This is a computational look at antibody variable domains, heavy chain and light chain, aimed at a TonB-dependent receptor from Flavobacterium.

Target sequence: MLKKTFATILFLLLCNTICAQESQKITLKEFIEQVKEKNESIKKADSVNVMINDLLTENHDEYKIDPKNISRMEILVIEPEKNTSGVKPSIIISTIIK

Starting antibody, heavy chain then light chain: VH: QVQLQESGPGLVKPSETLSLTCTVSGFPISKAYWSWIRQPPGKGLEWIGYIGPDGSTNFHSPLKSRVTISVDTSKNQFSLKLSSVTAADTAVYYCAKIRYAFHYGELGPGALSYWGQGTLVTVSS VL: DIQMTQSPSSLSASVGDRVTITCRASENIDNELAWYQQKQGKAPKLLLYAASRLEDGVPSRFSGSGSGTDYTLTISSLQPEDFATYFCQHYYDSPYTFGQGTKLEIK

Computed backbone of the complex, before any changes:
Amino acid sequence: MLKKTFATILFLLLCNTICAQESQKITLKEFIEQVKEKNESIKKADSVNVMINDLLTENHDEYKIDPKNISRMEILVIEPEKNTSGVKPSIIISTIIK
Amino acid sequence: QVQLQESGPGLVKPSETLSLTCTVSGFPISKAYWSWIRQPPGKGLEWIGYIGPDGSTNFHSPLKSRVTISVDTSKNQFSLKLSSVTAADTAVYYCAKIRYAFHYGELGPGALSYWGQGTLVTVSS
Amino acid sequence: DIQMTQSPSSLSASVGDRVTITCRASENIDNELAWYQQKQGKAPKLLLYAASRLEDGVPSRFSGSGSGTDYTLTISSLQPEDFATYFCQHYYDSPYTFGQGTKLEIK
Repeated sequence: MLKKTFATILFLLLCNTICAQESQKITLKEFIEQVKEKNESIKKADSVNVMINDLLTENHDEYKIDPKNISRMEILVIEPEKNTSGVKPSIIISTIIK
Repeated sequence: QVQLQESGPGLVKPSETLSLTCTVSGFPISKAYWSWIRQPPGKGLEWIGYIGPDGSTNFHSPLKSRVTISVDTSKNQFSLKLSSVTAADTAVYYCAKIRYAFHYGELGPGALSYWGQGTLVTVSS
Repeated sequence: DIQMTQSPSSLSASVGDRVTITCRASENIDNELAWYQQKQGKAPKLLLYAASRLEDGVPSRFSGSGSGTDYTLTISSLQPEDFATYFCQHYYDSPYTFGQGTKLEIK
């Protein structure tokens, strides 16, 4: 009983330390590149819209995001054959802490 | 956190102009669509109209000739004016934030994601 | 204008019941539909958008389905706090009209 309780407390302390070091904000520009790496539908796009909690973001070089604070992410694209107007893809993000 | 608060007179005389202001915190007014909705006592919801981030407006047709919606970016507020009021305009008035929706690949107005608490406006002599 | 017709106008149900409310549009609205909950004396609260997408912070017992002109809100296990009036609304084309409302009473 006592050993399980001590191990649980030590695990929480280690997790907090590790998570704090890994929980770094990155720029939206860096984040967009990570999303493009994993999503062929937008990999070649010159630019994308990024919306966070219904706010269309600007200055992606400066805006910072913590990926661990993302609760939902969607990628919206128009099929290439139907995209006669050149509409950008959109990355739609909701965060845990608003 | 996004919050909306209606303000304005609760009593308006017939034939005069109803004027309400919605104060927004936690979101820049120039970056969204904003709507006014009303509810006559004991009745359903009636959409009045909206104003978009580009200043464009859209109104419910029966009200269109009497309605103005405007934005004051410096105060982060948007306003409703409804002219020539009658007893039929007595209602609880709500302001609301419109969520963006994806319309054939383009962003436009969607659902009403945040609402003010409402203010009753009575039209009476 | 697109008319939204809700059914039923009112219903009574017990805690734990599965409840369905329907909304019919007079023309295709292509899933551009929202559901709102309004408790007596309070402002409406967004539950679902895009017919089936759950708004942040809304319990998973709420769900939406449908397409074209016919849409359904479902509460899978009714809770005491779900006593309210429910409205649908389309945002397909102006004006963005509401249904007349469905009053849900707890037995």

Every structure and every binding outcome here comes from a structure prediction model, and none has been measured in an assay.

The first variant combines three heavy-chain substitutions, D54N + Y100P + F102P (residues are numbered sequentially along each chain). Its predicted affinity, set against the baseline, comes out far behind. In the starting antibody, D54 in CDR-H2 has no steady contact with the target. In CDR-H3, Y100 packs against target M51 and D54 and its backbone hydrogen-bonds to D54, while F102 packs against target L76. With the edits, the model finds no placement it trusts. A likely reason is that two prolines remove two aromatic rings and stiffen the loop. The starting antibody remains the baseline.

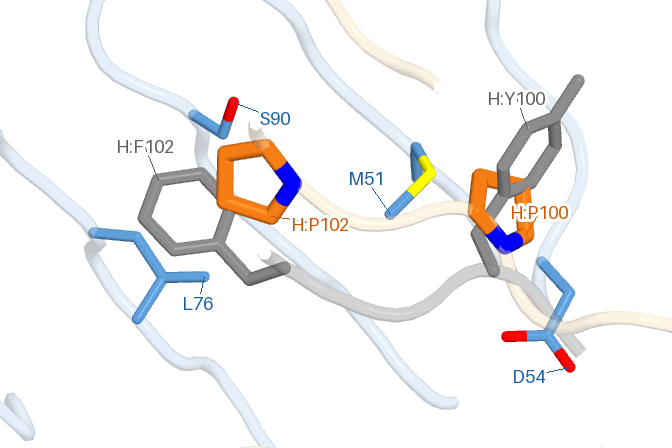
Heavy-chain Y100P and F102P near target M51, D54, L76 and S90, with the old side chains in gray, the new ones in orange and the target's residues in blue. Dashes in these pictures mark polar contacts in a single prediction; the text goes by what most predictions agree on, which may be fewer bonds.

Next come heavy-chain R99M + F102N and light-chain P95T. Together they are expected to raise affinity for the target. Heavy-chain M99 grazes target D54 just as R99 did, and light-chain position 95 has no steady contact before or after. N102 still packs against target L76, so an aromatic ring is probably not required there. Nearby, heavy-chain E106 now packs on target V87, and L107 trades M51 for L76 and S90. Which edit deserves the credit is unclear, but all three carry forward into the new baseline.

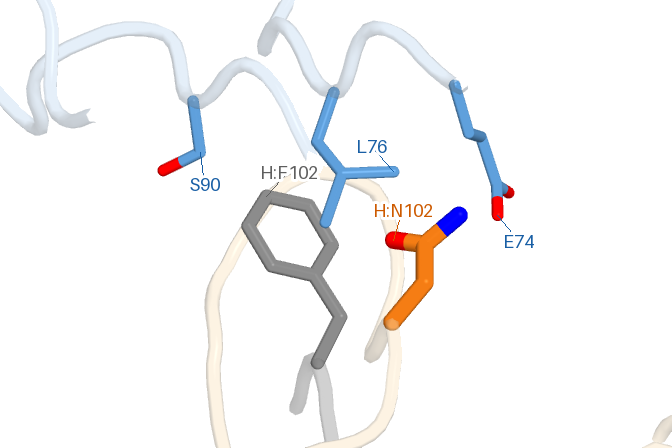
Heavy-chain F102N near target E74, L76 and S90.

The third variant carries heavy-chain F27K + K97S + N102S. Model output for the trio: strongly impaired binding to the target. In the baseline, F27 in CDR-H1 packs on target D54 and L55, K97 forms a salt bridge with D54, and N102 packs on L76. None of these contacts can be traced in the variant, because no reliable pose emerges. Serine carries no charge, so losing the K97 salt bridge probably hurts, though the other two edits may matter as much. The baseline is unchanged.

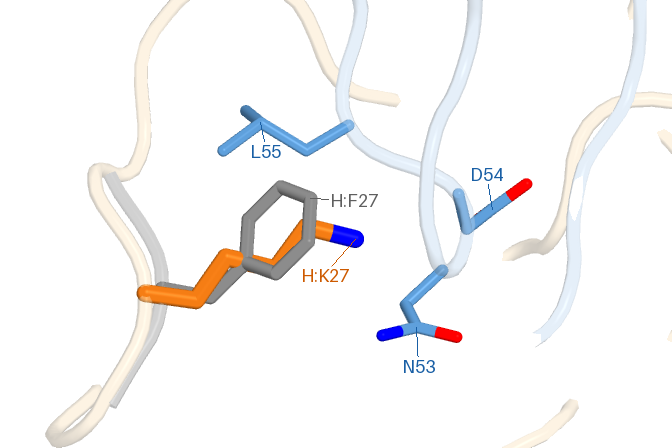
Heavy-chain F27K near target N53, D54 and L55, with the variant laid onto the earlier design's pose.

Heavy-chain N102R + E106T changes two CDR-H3 positions. Predicted affinity after the pair stands far below that of the baseline. There, N102 packs on target L76 and E106 on target V87. The model cannot dock the variant with confidence, so the new contacts are unknown. Arginine is much larger than asparagine and may simply crowd the spot beside L76. The baseline stays put.

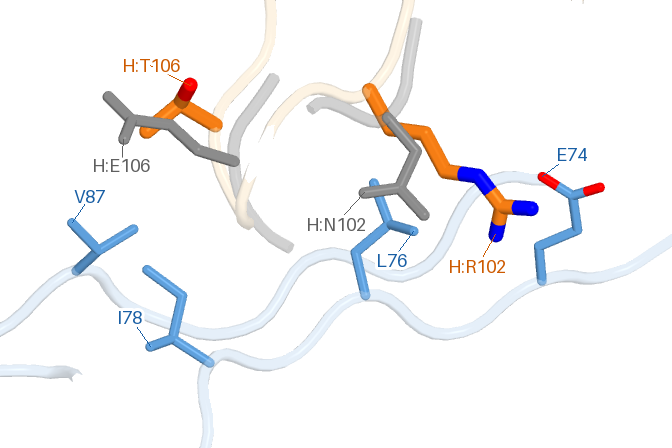
Heavy-chain N102R and E106T near target E74, L76, I78 and V87.

Now heavy-chain G105K + E106A with light-chain Y49R. The predicted affinity of this variant comes out behind the baseline. The whole pose shifts. Heavy-chain G105 skims target L76, V77 and I78, whereas K105 skims S85 and V87. A106 only grazes V87, where E106 packed, probably because alanine is so short. Light-chain R49 does gain a salt bridge with target E74, where Y49 merely brushed R72, but heavy-chain P28 loses L55 and L107 loses L76 and S90. The baseline holds.

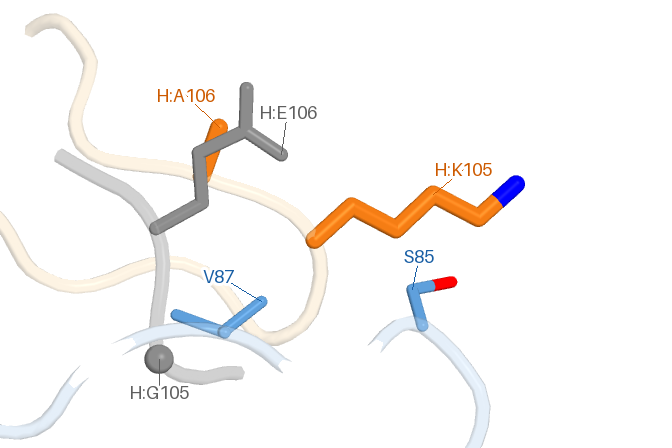
Heavy-chain G105K and E106A near target S85 and V87, with the old binder laid onto the new pose.

Heavy-chain F27V + Y100F and light-chain Y49F follow. Together they are expected to leave affinity for the target about the same. V27 keeps target L55 but gives up D54. F100 packs on M51, D54, L55 and L56, and keeps the backbone hydrogen bond to D54, so the tyrosine hydroxyl seems dispensable. Light-chain F49 loses the faint touch on R72. Elsewhere there is a trade: heavy-chain K31 gives up its salt bridge with target E58 and light-chain D56 its salt bridge with K98, while K31 and P53 pack on L56. With no predicted gain, the baseline is kept.

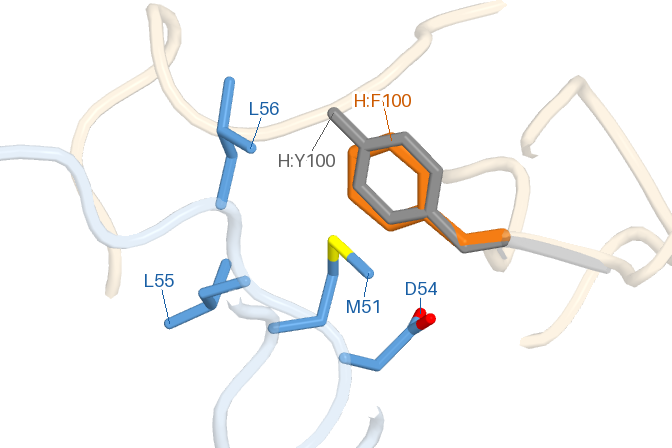
Heavy-chain Y100F near target M51, D54, L55 and L56, with the old binder laid onto the new pose.

Another three-way variant joins heavy-chain Y100K + L107V and light-chain R53V. Model output: strongly impaired binding to the target. In the baseline, Y100 packs on target M51, L107 packs on L76 and S90, and light-chain R53 in CDR-L2 forms a salt bridge with E74 despite sitting near the like-charged R72. The variant yields no trustworthy pose. Valine cannot replace arginine's charge opposite E74, which may contribute, but three contact positions change at once. The baseline does not move.

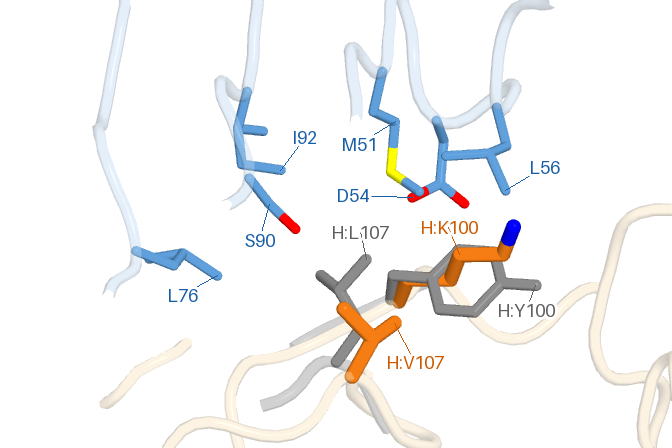
Heavy-chain Y100K and L107V near target M51, D54, L56, L76, S90 and I92, with the variant laid onto the earlier design's pose.

Heavy-chain L107Y is paired with light-chain Y49H + D56E. Predicted affinity stands below that of the baseline. Y107 packs on target M51 and S90 and hydrogen-bonds to S90, but it leaves L76. Light-chain H49 has no steady contact, while E56 keeps the salt bridge with K98 and adds a hydrogen bond to S71. Heavy-chain P28 and E106 lose their packing on L55 and V87. Perhaps the bulkier tyrosine disturbs its neighbors, which would offset the new polar contacts. The baseline stays.

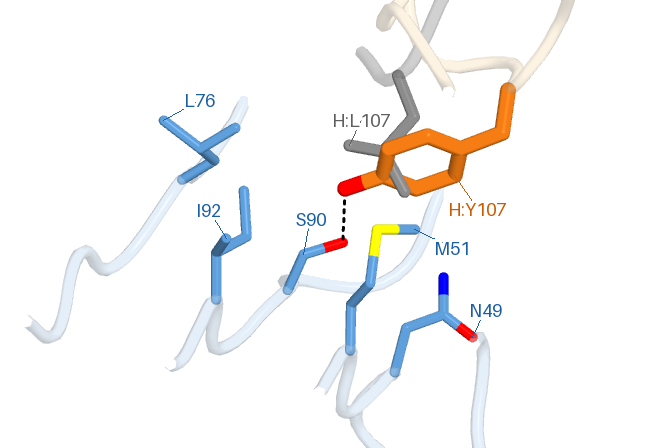
Heavy-chain L107Y near target N49, M51, L76, S90 and I92.

The next variant is heavy-chain P28A + G105S. Its predicted affinity comes out far behind the baseline. P28 in CDR-H1 packs on target L55, and G105 passes close to L76, V77 and I78. No dependable pose is returned. Alanine offers less surface to L55 than proline does, and that may be part of the loss. Neither edit is kept.

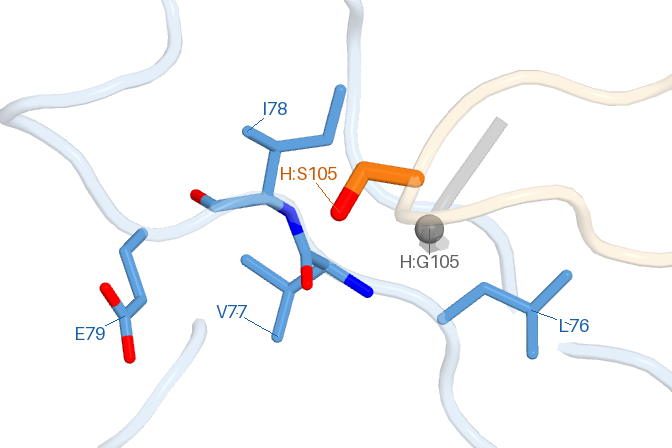
Heavy-chain G105S near target L76, V77, I78 and E79, with the variant laid onto the earlier design's pose.

Heavy-chain Y100F returns, now with Y104S + G105V. The set is expected to lower affinity for the target by a large margin. Y104 only grazes target I78, and G105 skims L76, V77 and I78. The model offers no credible pose. Since Y100F was tolerated in an earlier combination, the trouble more likely lies with Y104S, G105V or both, and any side chain at 105 may crowd a tight spot. The baseline is retained.

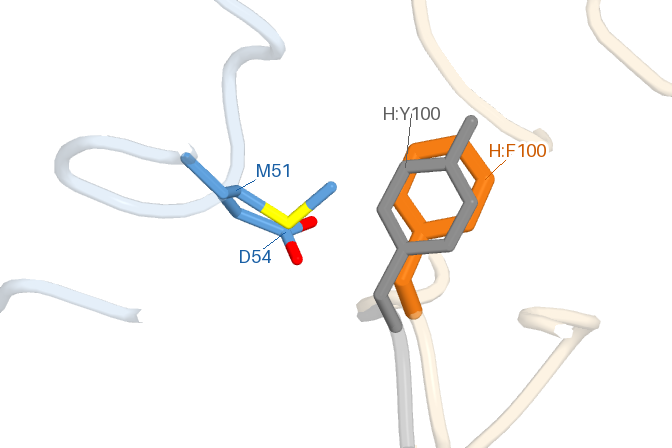
Heavy-chain Y100F near target M51 and D54.

Heavy-chain N102A + G105E comes next. Model output: strongly impaired binding to the target. This time a pose exists. A102 still packs on target L76, and E105 gains a hydrogen bond to S85. Yet heavy-chain E106 loses V87, and L107 loses both L76 and S90. On the light chain, R53 packs on E74 and the L54 backbone hydrogen-bonds to R72. The lost packing may outweigh these polar gains. The baseline stands.

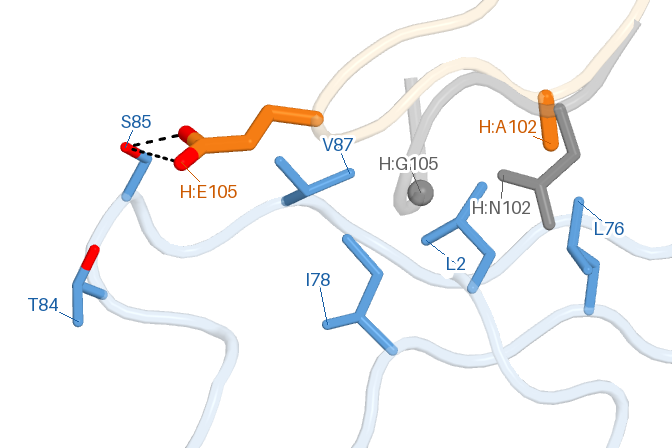
Heavy-chain N102A and G105E near target L2, L76, I78, T84, S85 and V87, with the old binder laid onto the new pose.

Heavy-chain P28R + G105S revisits two positions. Predicted affinity stands far below that of the baseline, and again the model commits to no pose. Charged arginine is probably a poor partner for greasy L55, which P28 packs against, but G105S is also present in this variant and in the P28A one, so the two effects cannot be separated. The baseline is as before.

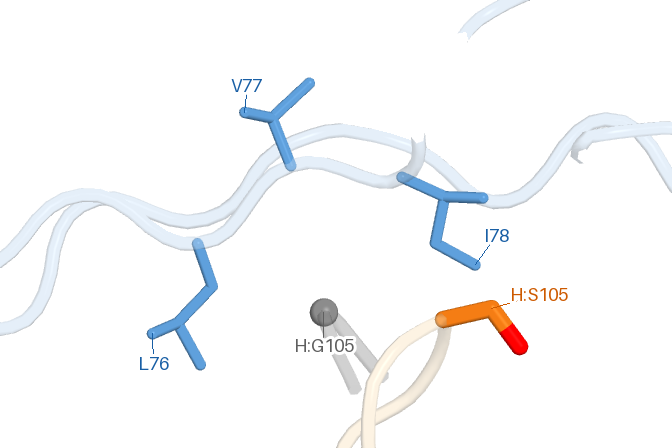
Heavy-chain G105S near target L76, V77 and I78, with the variant laid onto the earlier design's pose.

Heavy-chain G108R is combined with light-chain Y49H. The predicted affinity of this variant comes out ahead of the baseline. The contacts do not explain why. Position 108 in CDR-H3 has no steady target contact as glycine or as arginine, and H49 loses the light touch Y49 had on target R72. Heavy-chain E106 even stops packing on V87, and L107 on S90. Both edits join the baseline all the same.

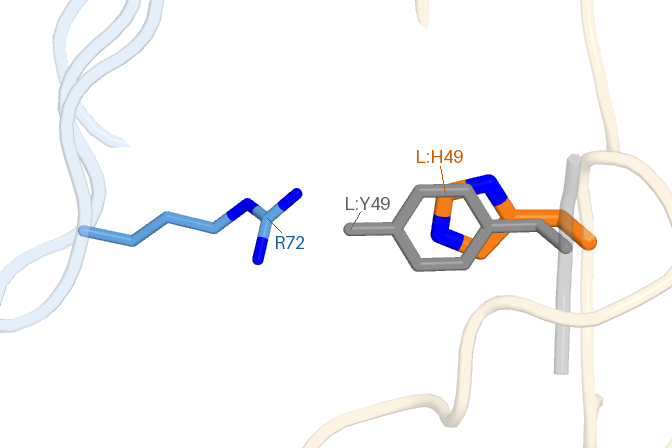
Light-chain Y49H near target R72.

The next variant puts Y100F + N102D + E106R into heavy-chain CDR-H3. The trio is expected to raise affinity for the target. F100 keeps everything Y100 had: packing on target M51 and D54, and the backbone hydrogen bond to D54. D102 still packs on L76. The visible change is at 106, where glutamate only brushed I78 and arginine packs on it, plausibly because its side chain is longer. All three edits enter the baseline, though their shares of the gain are unknown.

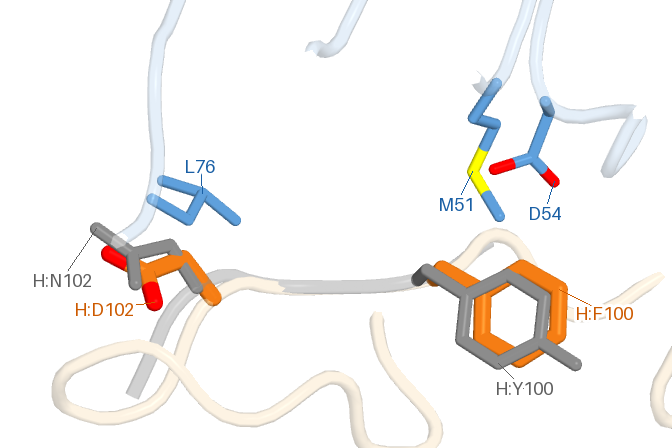
Heavy-chain Y100F and N102D near target M51, D54 and L76.

Heavy-chain K31R + I98V + Y104W follows. Model output: strongly impaired binding to the target. K31 packs on target L55 and forms a salt bridge with E58, while I98 and Y104 only graze D54 and I78. No pose can be relied on. Arginine keeps the positive charge, so charge alone does not account for the result, and the contacts do not single out a culprit. The baseline is untouched.

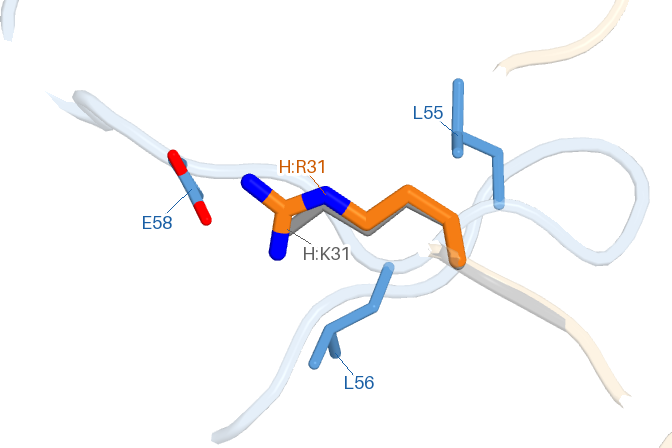
Heavy-chain K31R near target L55, L56 and E58, with the variant laid onto the earlier design's pose.

Heavy-chain P28N + R106W is a two-site variant. Predicted affinity stands far below that of the baseline, where P28 packs on target L55 and R106 on I78. The model gives no firm pose. Polar asparagine probably suits L55 less well than proline, but the tryptophan could equally be to blame. The baseline persists.

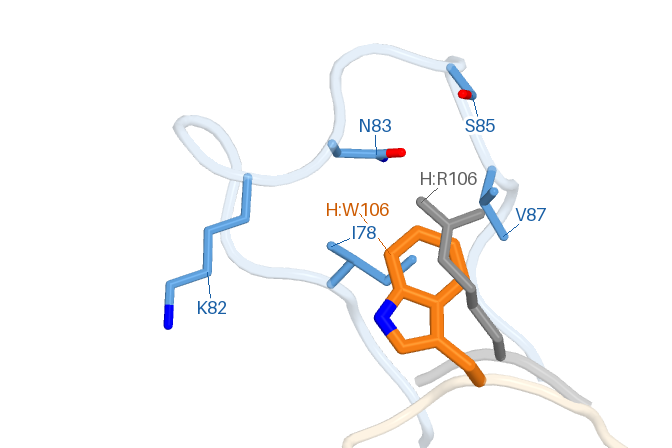
Heavy-chain R106W near target I78, K82, N83, S85 and V87, with the variant laid onto the earlier design's pose.

Last is heavy-chain F27Y + F100P + Y104E. The predicted affinity of this variant comes out far behind the baseline. F27 packs on target D54 and L55, F100 packs on M51 and D54 with its backbone hydrogen bond, and Y104 grazes I78. Once more there is no confident placement. Proline lacks the aromatic ring that both working residues at 100 share, which is a likely factor among three. The baseline is final.

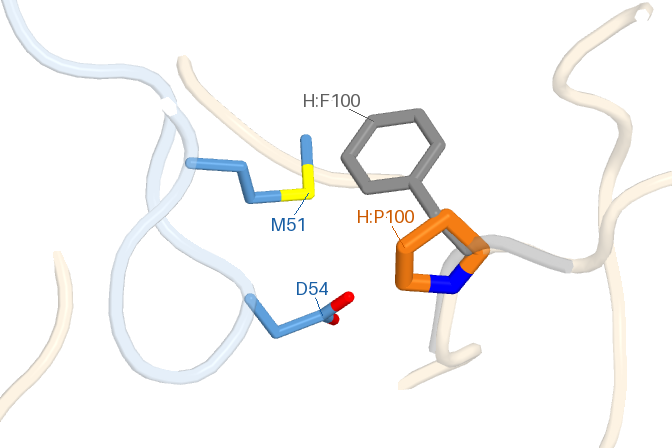
Heavy-chain F100P near target M51 and D54, with the variant laid onto the earlier design's pose.

The overall best is therefore the variant that added Y100F + N102D + E106R. It is predicted to bind far better than the starting antibody, with moderate confidence in its interface.

Final antibody, heavy chain then light chain: VH: QVQLQESGPGLVKPSETLSLTCTVSGFPISKAYWSWIRQPPGKGLEWIGYIGPDGSTNFHSPLKSRVTISVDTSKNQFSLKLSSVTAADTAVYYCAKIMFADHYGRLRPGALSYWGQGTLVTVSS VL: DIQMTQSPSSLSASVGDRVTITCRASENIDNELAWYQQKQGKAPKLLLHAASRLEDGVPSRFSGSGSGTDYTLTISSLQPEDFATYFCQHYYDSTYTFGQGTKLEIK

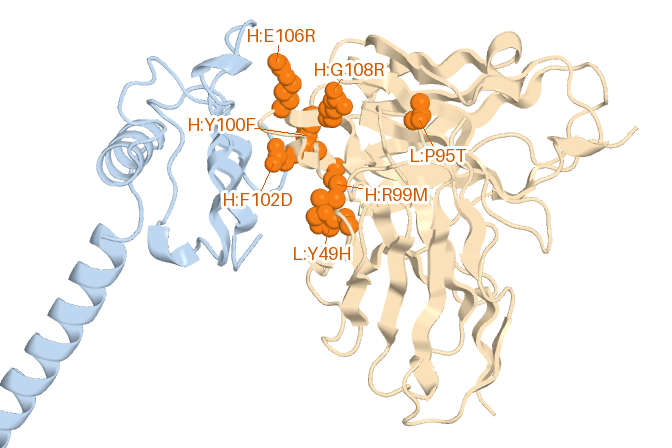
The whole final complex, with the target in pale blue, the binder in pale orange and the side chains that differ from the start as orange spheres.

What does this target want from a binder? No substitution was tried alone, so the predictions favor patterns rather than proofs. The target loop around D54, L55 and E58 favors a hydrophobic residue at heavy-chain 27, proline at 28 and lysine at 31 and 97. The salt bridge from K31 to E58 may be negotiable, since a variant without it comes out even. Position 100 favors an aromatic residue, phenylalanine or tyrosine; proline and lysine appear only in variants that fall far behind.

Against the target strand at L76 and I78, position 102 favors asparagine or aspartate, and 106 does best as arginine. Leucine is the safest choice at 107. Glycine at 105 deserves particular care: lysine, serine, valine and glutamate all appear only in losing variants, as does every replacement of Y104. On the light chain, R53 and D56 supply charges that pair with target E74 and K98, and are best kept. Light-chain 49 looks more forgiving, with histidine present in the final design.

Above all, the predictions advise against prolines at heavy-chain 100 and 102, against giving up the charge at 97, and against adding bulk at 105. A new polar contact is no guarantee either: several variants gain one and still lose ground when packing elsewhere falls away.